The surface this binder covers is a mostly helical patch on an HTH luxR-type domain-containing protein from Streptosporangiaceae, where exposed hydrophobic side chains lie among arginines and acidic residues. The binder is a nanobody, which meets the patch with its three CDR loops and part of its framework. Every structure and binding effect described here is computed, not measured.

The target sequence is: MSFSEVVARSEVARSEVVRKELDIERAGLTDDELLLLAELAKGVTVDRVGRRLDVSGRTVRRRLRGICDRIGVATAIEAVAWAARRRLI

The starting nanobody is: EVQLVESGGGLVQPGGSLRLSCAASGRTFSTSTVGWFRQAPGQEREFVALISWSGSITDYSDSAKGRFTISRDNAKNTVYLQMNSLKPEDTGVYFCAAERRGPGLKDYWGQGTQVTVSS

The two are predicted to dock like this:
Amino acid sequence: MSFSEVVARSEVARSEVVRKELDIERAGLTDDELLLLAELAKGVTVDRVGRRLDVSGRTVRRRLRGICDRIGVATAIEAVAWAARRRLI
Amino acid sequence: EVQLVESGGGLVQPGGSLRLSCAASGRTFSTSTVGWFRQAPGQEREFVALISWSGSITDYSDSAKGRFTISRDNAKNTVYLQMNSLKPEDTGVYFCAAERRGPGLKDYWGQGTQVTVSS
Repeated sequence: MSFSEVVARSEVARSEVVRKELDIERAGLTDDELLLLAELAKGVTVDRVGRRLDVSGRTVRRRLRGICDRIGVATAIEAVAWAARRRLI
Repeated sequence: EVQLVESGGGLVQPGGSLRLSCAASGRTFSTSTVGWFRQAPGQEREFVALISWSGSITDYSDSAKGRFTISRDNAKNTVYLQMNSLKPEDTGVYFCAAERRGPGLKDYWGQGTQVTVSS
């Protein structure tokens, strides 16, 4: 039984409201997306981030664009700052 | 990886208090929603309380409201459950868990700590 399944079973309607609030707090970012931002925050290149995450640099850039679009910023530096201000990284 | 270790359980009389701790080893879990769950013998695991990564969002089961308080100290990678006004019905094994969000990611679960409230 997963975390979410046990929570939902206990209080279905309340759990849905809380889930929505939790998603809004982190803009729906996954743990992998937050890890990507945390690696960038170390000041390493996109290609080096790709090696650390075992994906291509092209994949990192694509994911980063998706993150930027979701949180409403234009640049990687802004996305890192956004996440850091929220203590997500 | 993250490993979760619960502590603070024990035997307590009705009306007593306990403070449970959930400590993470390895990398920080400051980005995870953390919850406390409990399981009594012969029962399904049930939700007790949760706290968001920032600490700004908390929620409690109906049985926990007004008696239990969840909190977190991200500098120590630790989440707490303060349990007051304990009842025999609170007896069980208490687990902490850190939710992972994303495809293919599995939640982290602790091994559990026993809480026994004598009737």

Residues are numbered sequentially along each chain, not by an antibody scheme. Each mutant is compared with the parent sequence, meaning the best design so far.

For the A97L mutant, we'd expect binding to be far weaker than the parent sequence's. A97, at the base of CDR3, rests against target F3, a ring also surrounded by binder T33, F37, E99, D107 and W109. With leucine, no reliable bound arrangement emerges. The likely reason is that this crowded pocket has room for a methyl group but little more.

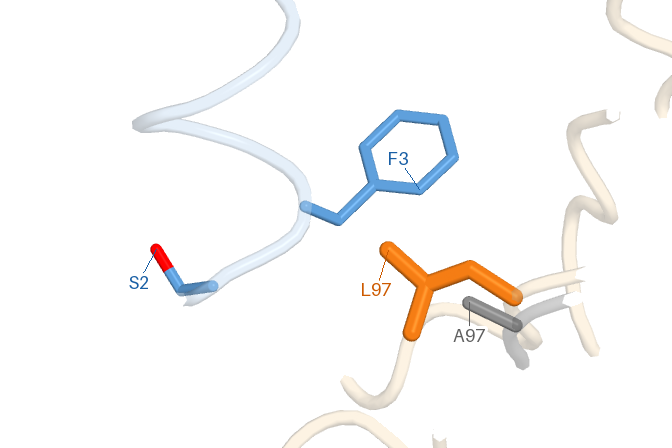
A97L is shown beside target S2 and F3, with the old side chain in gray, the new one in orange and the target's residues in blue. These views use one predicted model apiece and draw its polar contacts as dashes; the text counts only contacts that most of the models share.

If the binder takes on S32I, T33A and I57V, its engagement with the target will likely be severely impaired. In CDR1, S32 has no steady partner, while T33 touches target F3 and L22. I57 in CDR2 lies against target E21, L22 and E25. The mutant cannot be placed with confidence. Shortening both side chains around target L22 may leave a gap, though no replacement can be blamed individually.

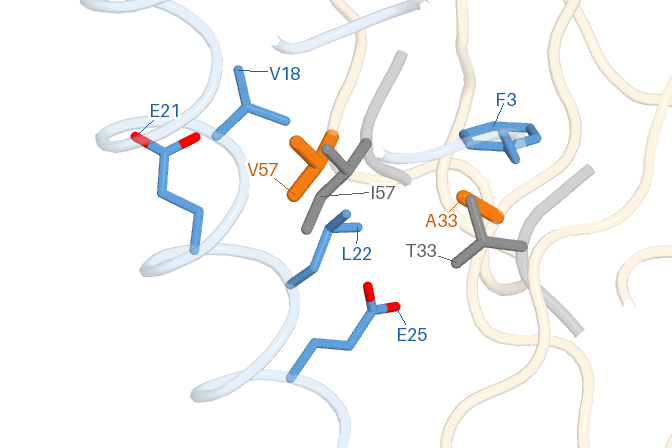
I57V and T33A are shown with target F3, V18, E21, L22 and E25.

Together, V34F and R101H are predicted to make the binder hold the target about as well as before. Position 34 in CDR1 only grazes target F3 with either side chain. In CDR3, histidine keeps R101's contact with target R26 and its backbone hydrogen bond to D31. It gives up a salt bridge to target D23 but also escapes the like charge of R19, and these effects may offset each other. The parent sequence stays.

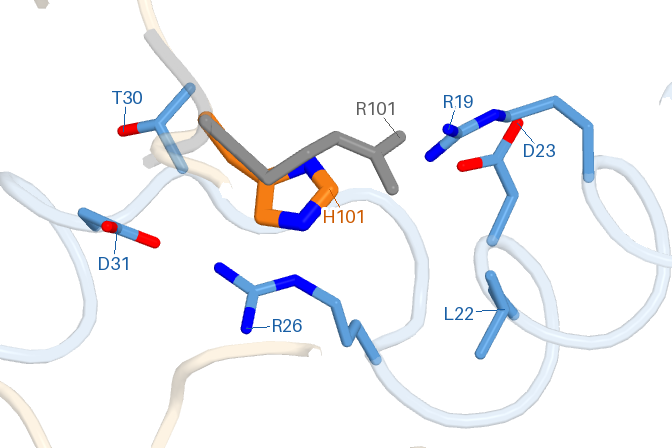
R101H is shown among target R19, D23, R26 and D31.

Carrying V34M and D59M, the binder forms a modelled interaction that is stronger than that of the parent sequence. M34 still only brushes target F3. In CDR2, D59 lay against target R14 and V18, and methionine extends that contact to V7 and S15. A flexible, nonpolar chain plausibly suits this partly hydrophobic surface, although the two replacements are not tested apart. Both are carried forward.

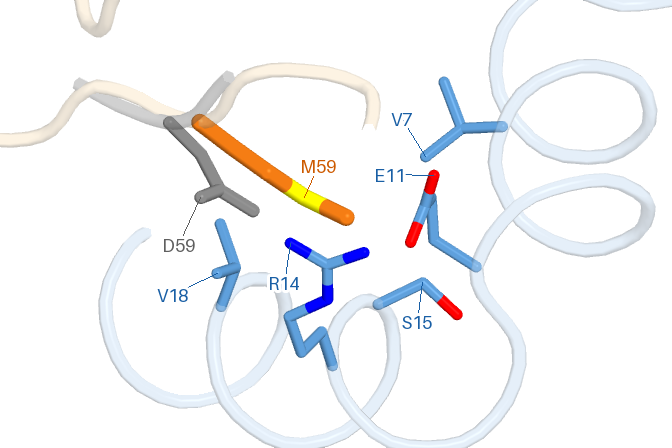
D59M is shown with target V7, E11, R14, S15 and V18.

With T31S, I57F and L105F, we'd expect much weaker binding than the new parent sequence's. S31 in CDR1 still touches target L88, F57 adds target V18 to E21 and L22, and position 105 in CDR3 stays against target D32. Elsewhere, binder M59 loses target V7 and S15, and binder F47 loses V6. The ring at 57 may disturb its neighbors, but the contacts do not fully explain so large a drop.

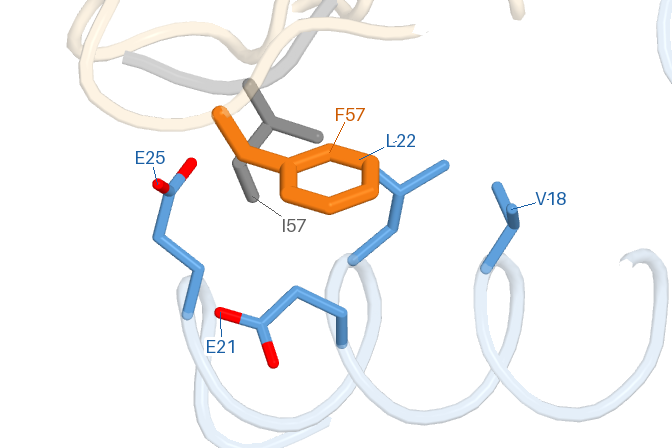
I57F is shown against target V18, E21, L22 and E25.

If the binder takes on W53R, its engagement will likely be impaired. This CDR2 tryptophan hydrogen-bonds to target E25 and spreads over E25, R26, R87 and L88, whereas arginine retains only L88. Losing a broad ring probably costs packing, and a positive charge may be unwelcome beside the target's arginines.

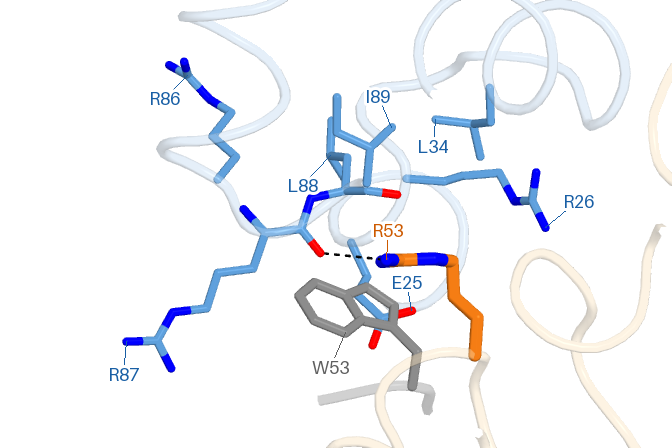
W53R is shown with target E25, R26, R86, R87 and L88.

The replacement W53Y is predicted to make the binder bind far better. Tyrosine keeps an aromatic face against target E25, R26 and L88. It gives up the hydrogen bond to target E25 and the contact with R87, but gains a hydrogen bond to the backbone of R86. A smaller ring tipped with a hydroxyl may fit this edge more comfortably. Y53 joins M34 and M59 in the parent sequence.

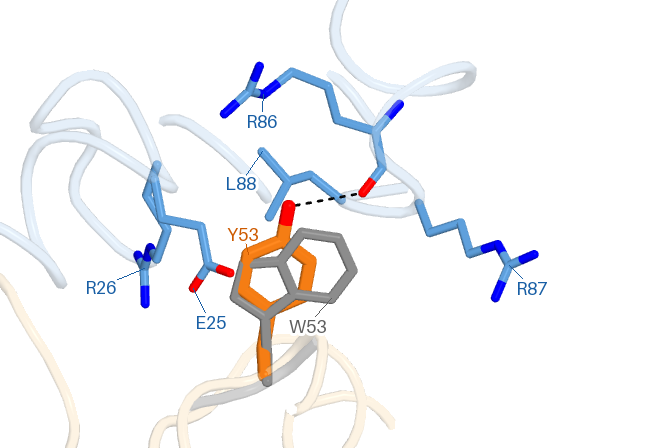
W53Y is shown with target E25, R26, R86, R87 and L88.

Carrying S52A, E99T and R100K, the binder is computed to interact far more weakly than the parent sequence. S52 in CDR2 hydrogen-bonds to target E25. In CDR3, E99 touches target F3, hydrogen-bonds to S4 and pairs with R19, while binder R100 pairs with target D31. The mutant has no dependable placement. Removing a hydroxyl, removing a negative charge and reshaping a positive one could each contribute.

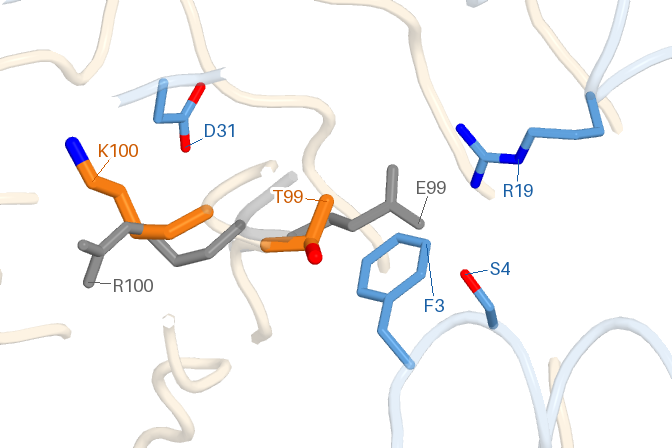
E99T and R100K, laid onto the parent sequence's pose, are shown with target F3, S4, R19 and D31.

For the mutant with S54R and D107S, we'd expect binding to be far weaker. Arginine at CDR2 position 54 trades serine's hydrogen bond to target E25 for simple contact. In CDR3, S107 keeps the hydrogen bond to the backbone of target F3 and adds contact with S2. Binder Y53 also loses its bond to target R86, so a disturbed CDR2 may account for part of the decline.

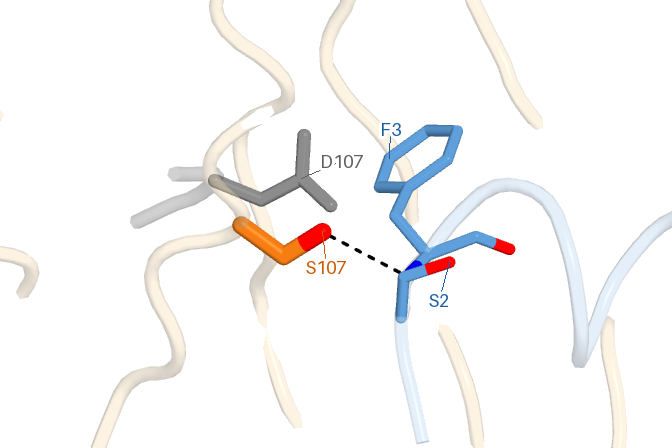
D107S is shown beside target S2 and F3.

Should the binder take on Y53R, A97V and D107A, its engagement will likely suffer greatly. No trustworthy complex results, so only the old contacts offer clues. The mutant removes the ring lying on target E25, R26 and L88, and alters two side chains around target F3. This agrees with the earlier results for arginine at 53 and extra bulk at 97, without separating their effects.

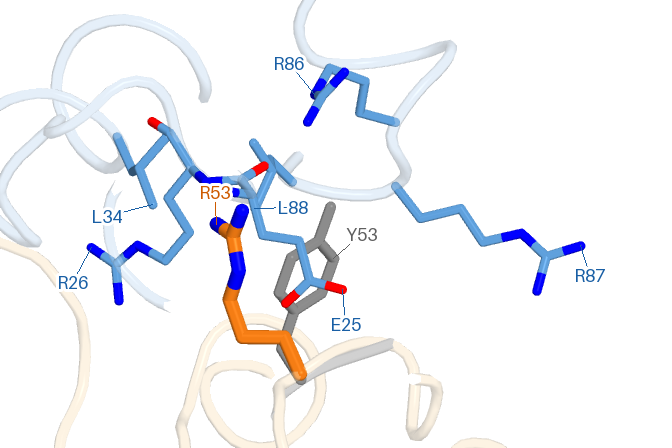
Y53R, laid onto the parent sequence's pose, is shown with target E25, R26, R86 and L88.

The combination of Y53W, I57L and M59D is predicted to make the binder bind far worse. Two replacements restore starting residues, giving up the hydroxyl that bonds to target R86 and the methionine that reaches target V7 and S15. The third shifts a side-chain branch beside target E21, L22 and E25. The mutant's position on the target is uncertain. Since the starting design docked with W53 and D59, leucine may add a penalty of its own.

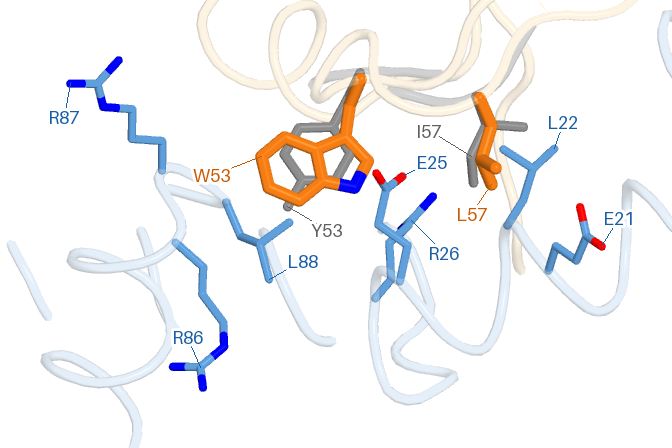
Y53W and I57L are shown with target E21, L22, E25, R26, R86 and L88.

Carrying S54R alone, the binder forms a modelled interaction that is weaker than that of the parent sequence. Arginine reaches target R87 and bonds to its backbone, but the hydrogen bond to E25 disappears, as does binder Y53's bond to target R86. The new contacts apparently fail to repay those losses. The decline is smaller than with D107S included, suggesting that D107S carried a cost in that pairing.

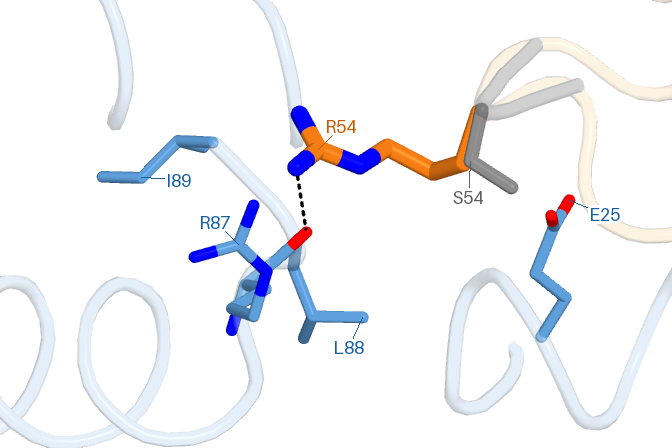
S54R is shown near target E25, R87, L88 and I89, with the old binder laid onto the new pose.

For the T33W mutant, we'd expect a large loss of binding. Threonine fits between target F3 and L22, in the middle of the interface, and with tryptophan no convincing complex is found. Those neighbors are hydrophobic, but there is probably too little space between them for an indole ring.

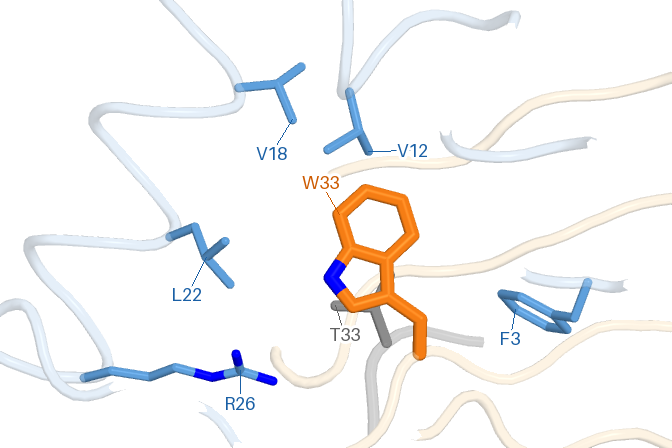
T33W is shown among target F3, V18, L22 and R26.

If the binder takes on S54D and G102Q, its engagement will likely be badly impaired. G102 in CDR3 hardly reaches target T30, whereas glutamine touches and hydrogen-bonds to target D32. At position 54, however, a hydrogen-bond donor becomes a negative charge beside target E25, and binder Y53 and I57 each lose some packing. Repulsion plausibly outweighs whatever the glutamine offers.

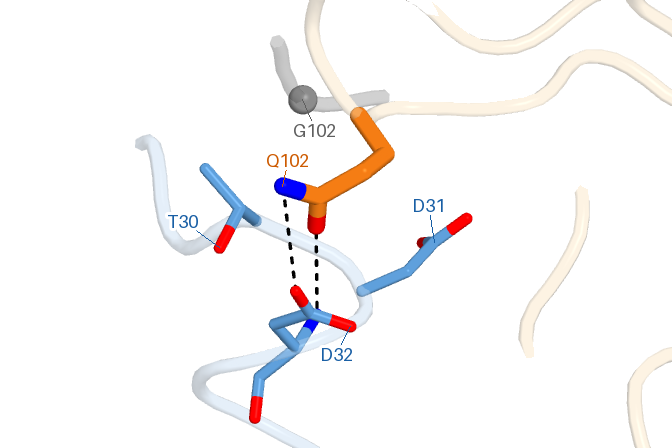
G102Q is shown with target T30, D31 and D32.

Together, R27M, L105A and D107S are predicted to make the binder bind much worse. M27 in CDR1 removes a like charge near target K42 but finds no steady partner. A105 loses leucine's contact with target D31, while S107 retains the bond to the backbone of target F3. Lost packing at 105 may matter, but other contacts shift in both directions, and the size of the drop remains unexplained.

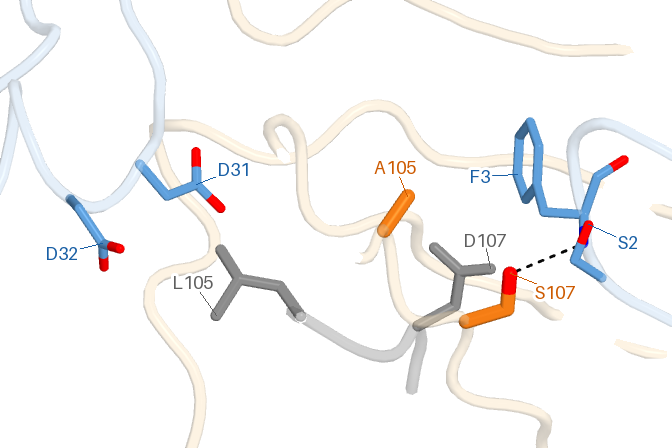
D107S and L105A are shown with target S2, F3, D31 and D32.

Carrying S52R, the binder is expected to interact far more weakly than the parent sequence. Serine hydrogen-bonds to target E25 at close range, and the arginine mutant settles into no reliable arrangement. Although its charge complements glutamate, arginine is probably too long for the space available.

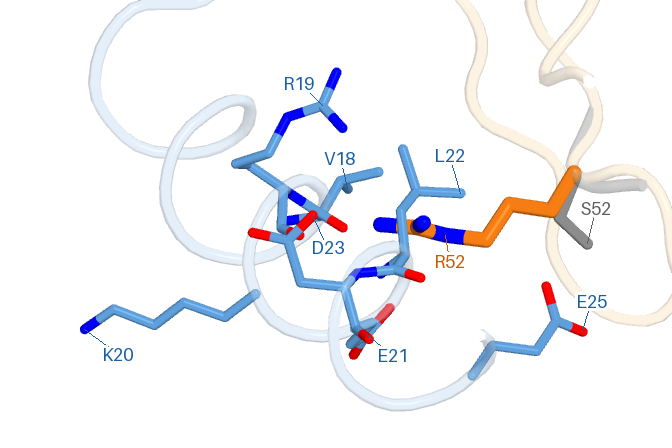
S52R, laid onto the parent sequence's pose, is shown with target V18, E21, L22 and E25.

For the S56K mutant, we'd expect binding on par with the parent sequence's. This CDR2 serine also hydrogen-bonds to target E25, which lysine only skims. The bond may be dispensable, or a nearby positive charge may compensate for it. The replacement is not kept.

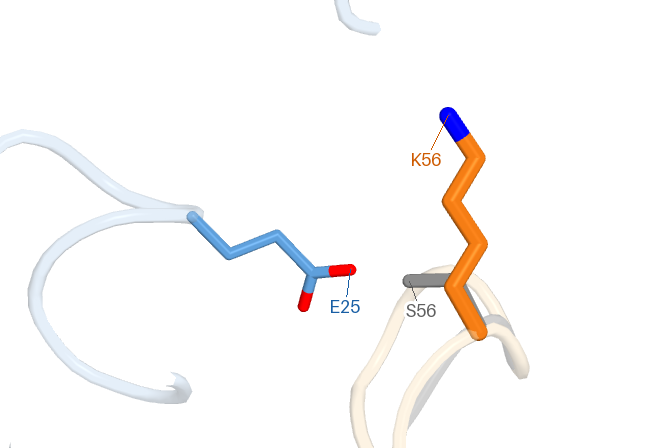
S56K is shown beside target E25.

If the binder takes on F29I, T31Y and D107S, its engagement will likely be enhanced. Position 29 in CDR1 has no steady target contact before or after. Y31 keeps the backbone hydrogen bond to target R26 and exchanges L88 for a broader patch of D31, L34, L35 and A38. Nearby, binder R27 gains a salt bridge to target D32 and binder T28 meets target L35, although binder Y53 loses its bond to target R86. S107 still bonds to the backbone of target F3. The wider CDR1 footprint is a plausible source of the gain, but no mutant isolates it. All three replacements are kept.

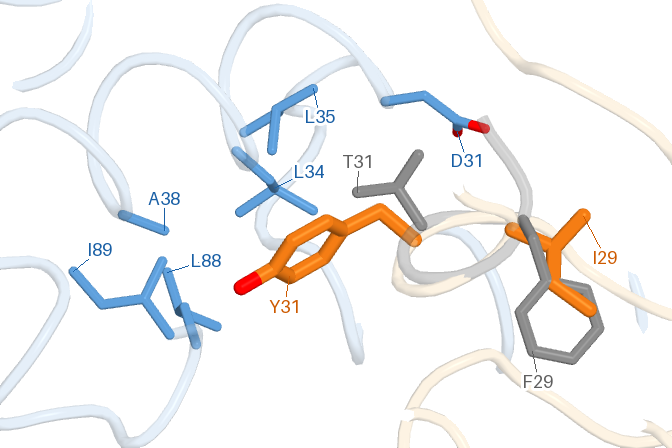
T31Y and F29I are shown with target D31, L34, L35, A38 and L88, with the old binder laid onto the new pose.

The best design overall carries F29I, T31Y, V34M, W53Y, D59M and D107S. Its interface is modelled with confidence, and it is predicted to bind far better than the starting nanobody.

Its sequence is: EVQLVESGGGLVQPGGSLRLSCAASGRTISYSTMGWFRQAPGQEREFVALISYSGSITMYSDSAKGRFTISRDNAKNTVYLQMNSLKPEDTGVYFCAAERRGPGLKSYWGQGTQVTVSS

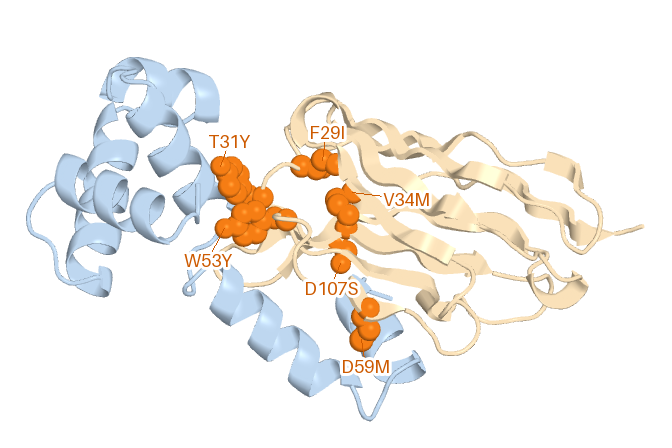
The final complex is shown with the target in pale blue, the binder in pale orange and the side chains that differ from the start as orange spheres.

Against this target, the predictions favor a close-fitting pocket around target F3, with aromatic walls from binder F37 and W109 and small residues at 33 and 97. Around target E25 they favor short hydrogen-bond donors at binder 52 and 54, while 56 tolerates lysine. Binder I57, E99 and R100 are best retained, though they were changed only in combinations.

The room for predicted gains lies around that core. Tyrosine at 53 has the clearest support, since it was tested alone. Methionine at 59, against target R14 and V18, and tyrosine at 31, against target L34, L35 and A38, each belong to a favored combination. The predictions argue against bulk at binder 33 or 97, arginine at 52, 53 or 54, and probably a negative charge facing target E25.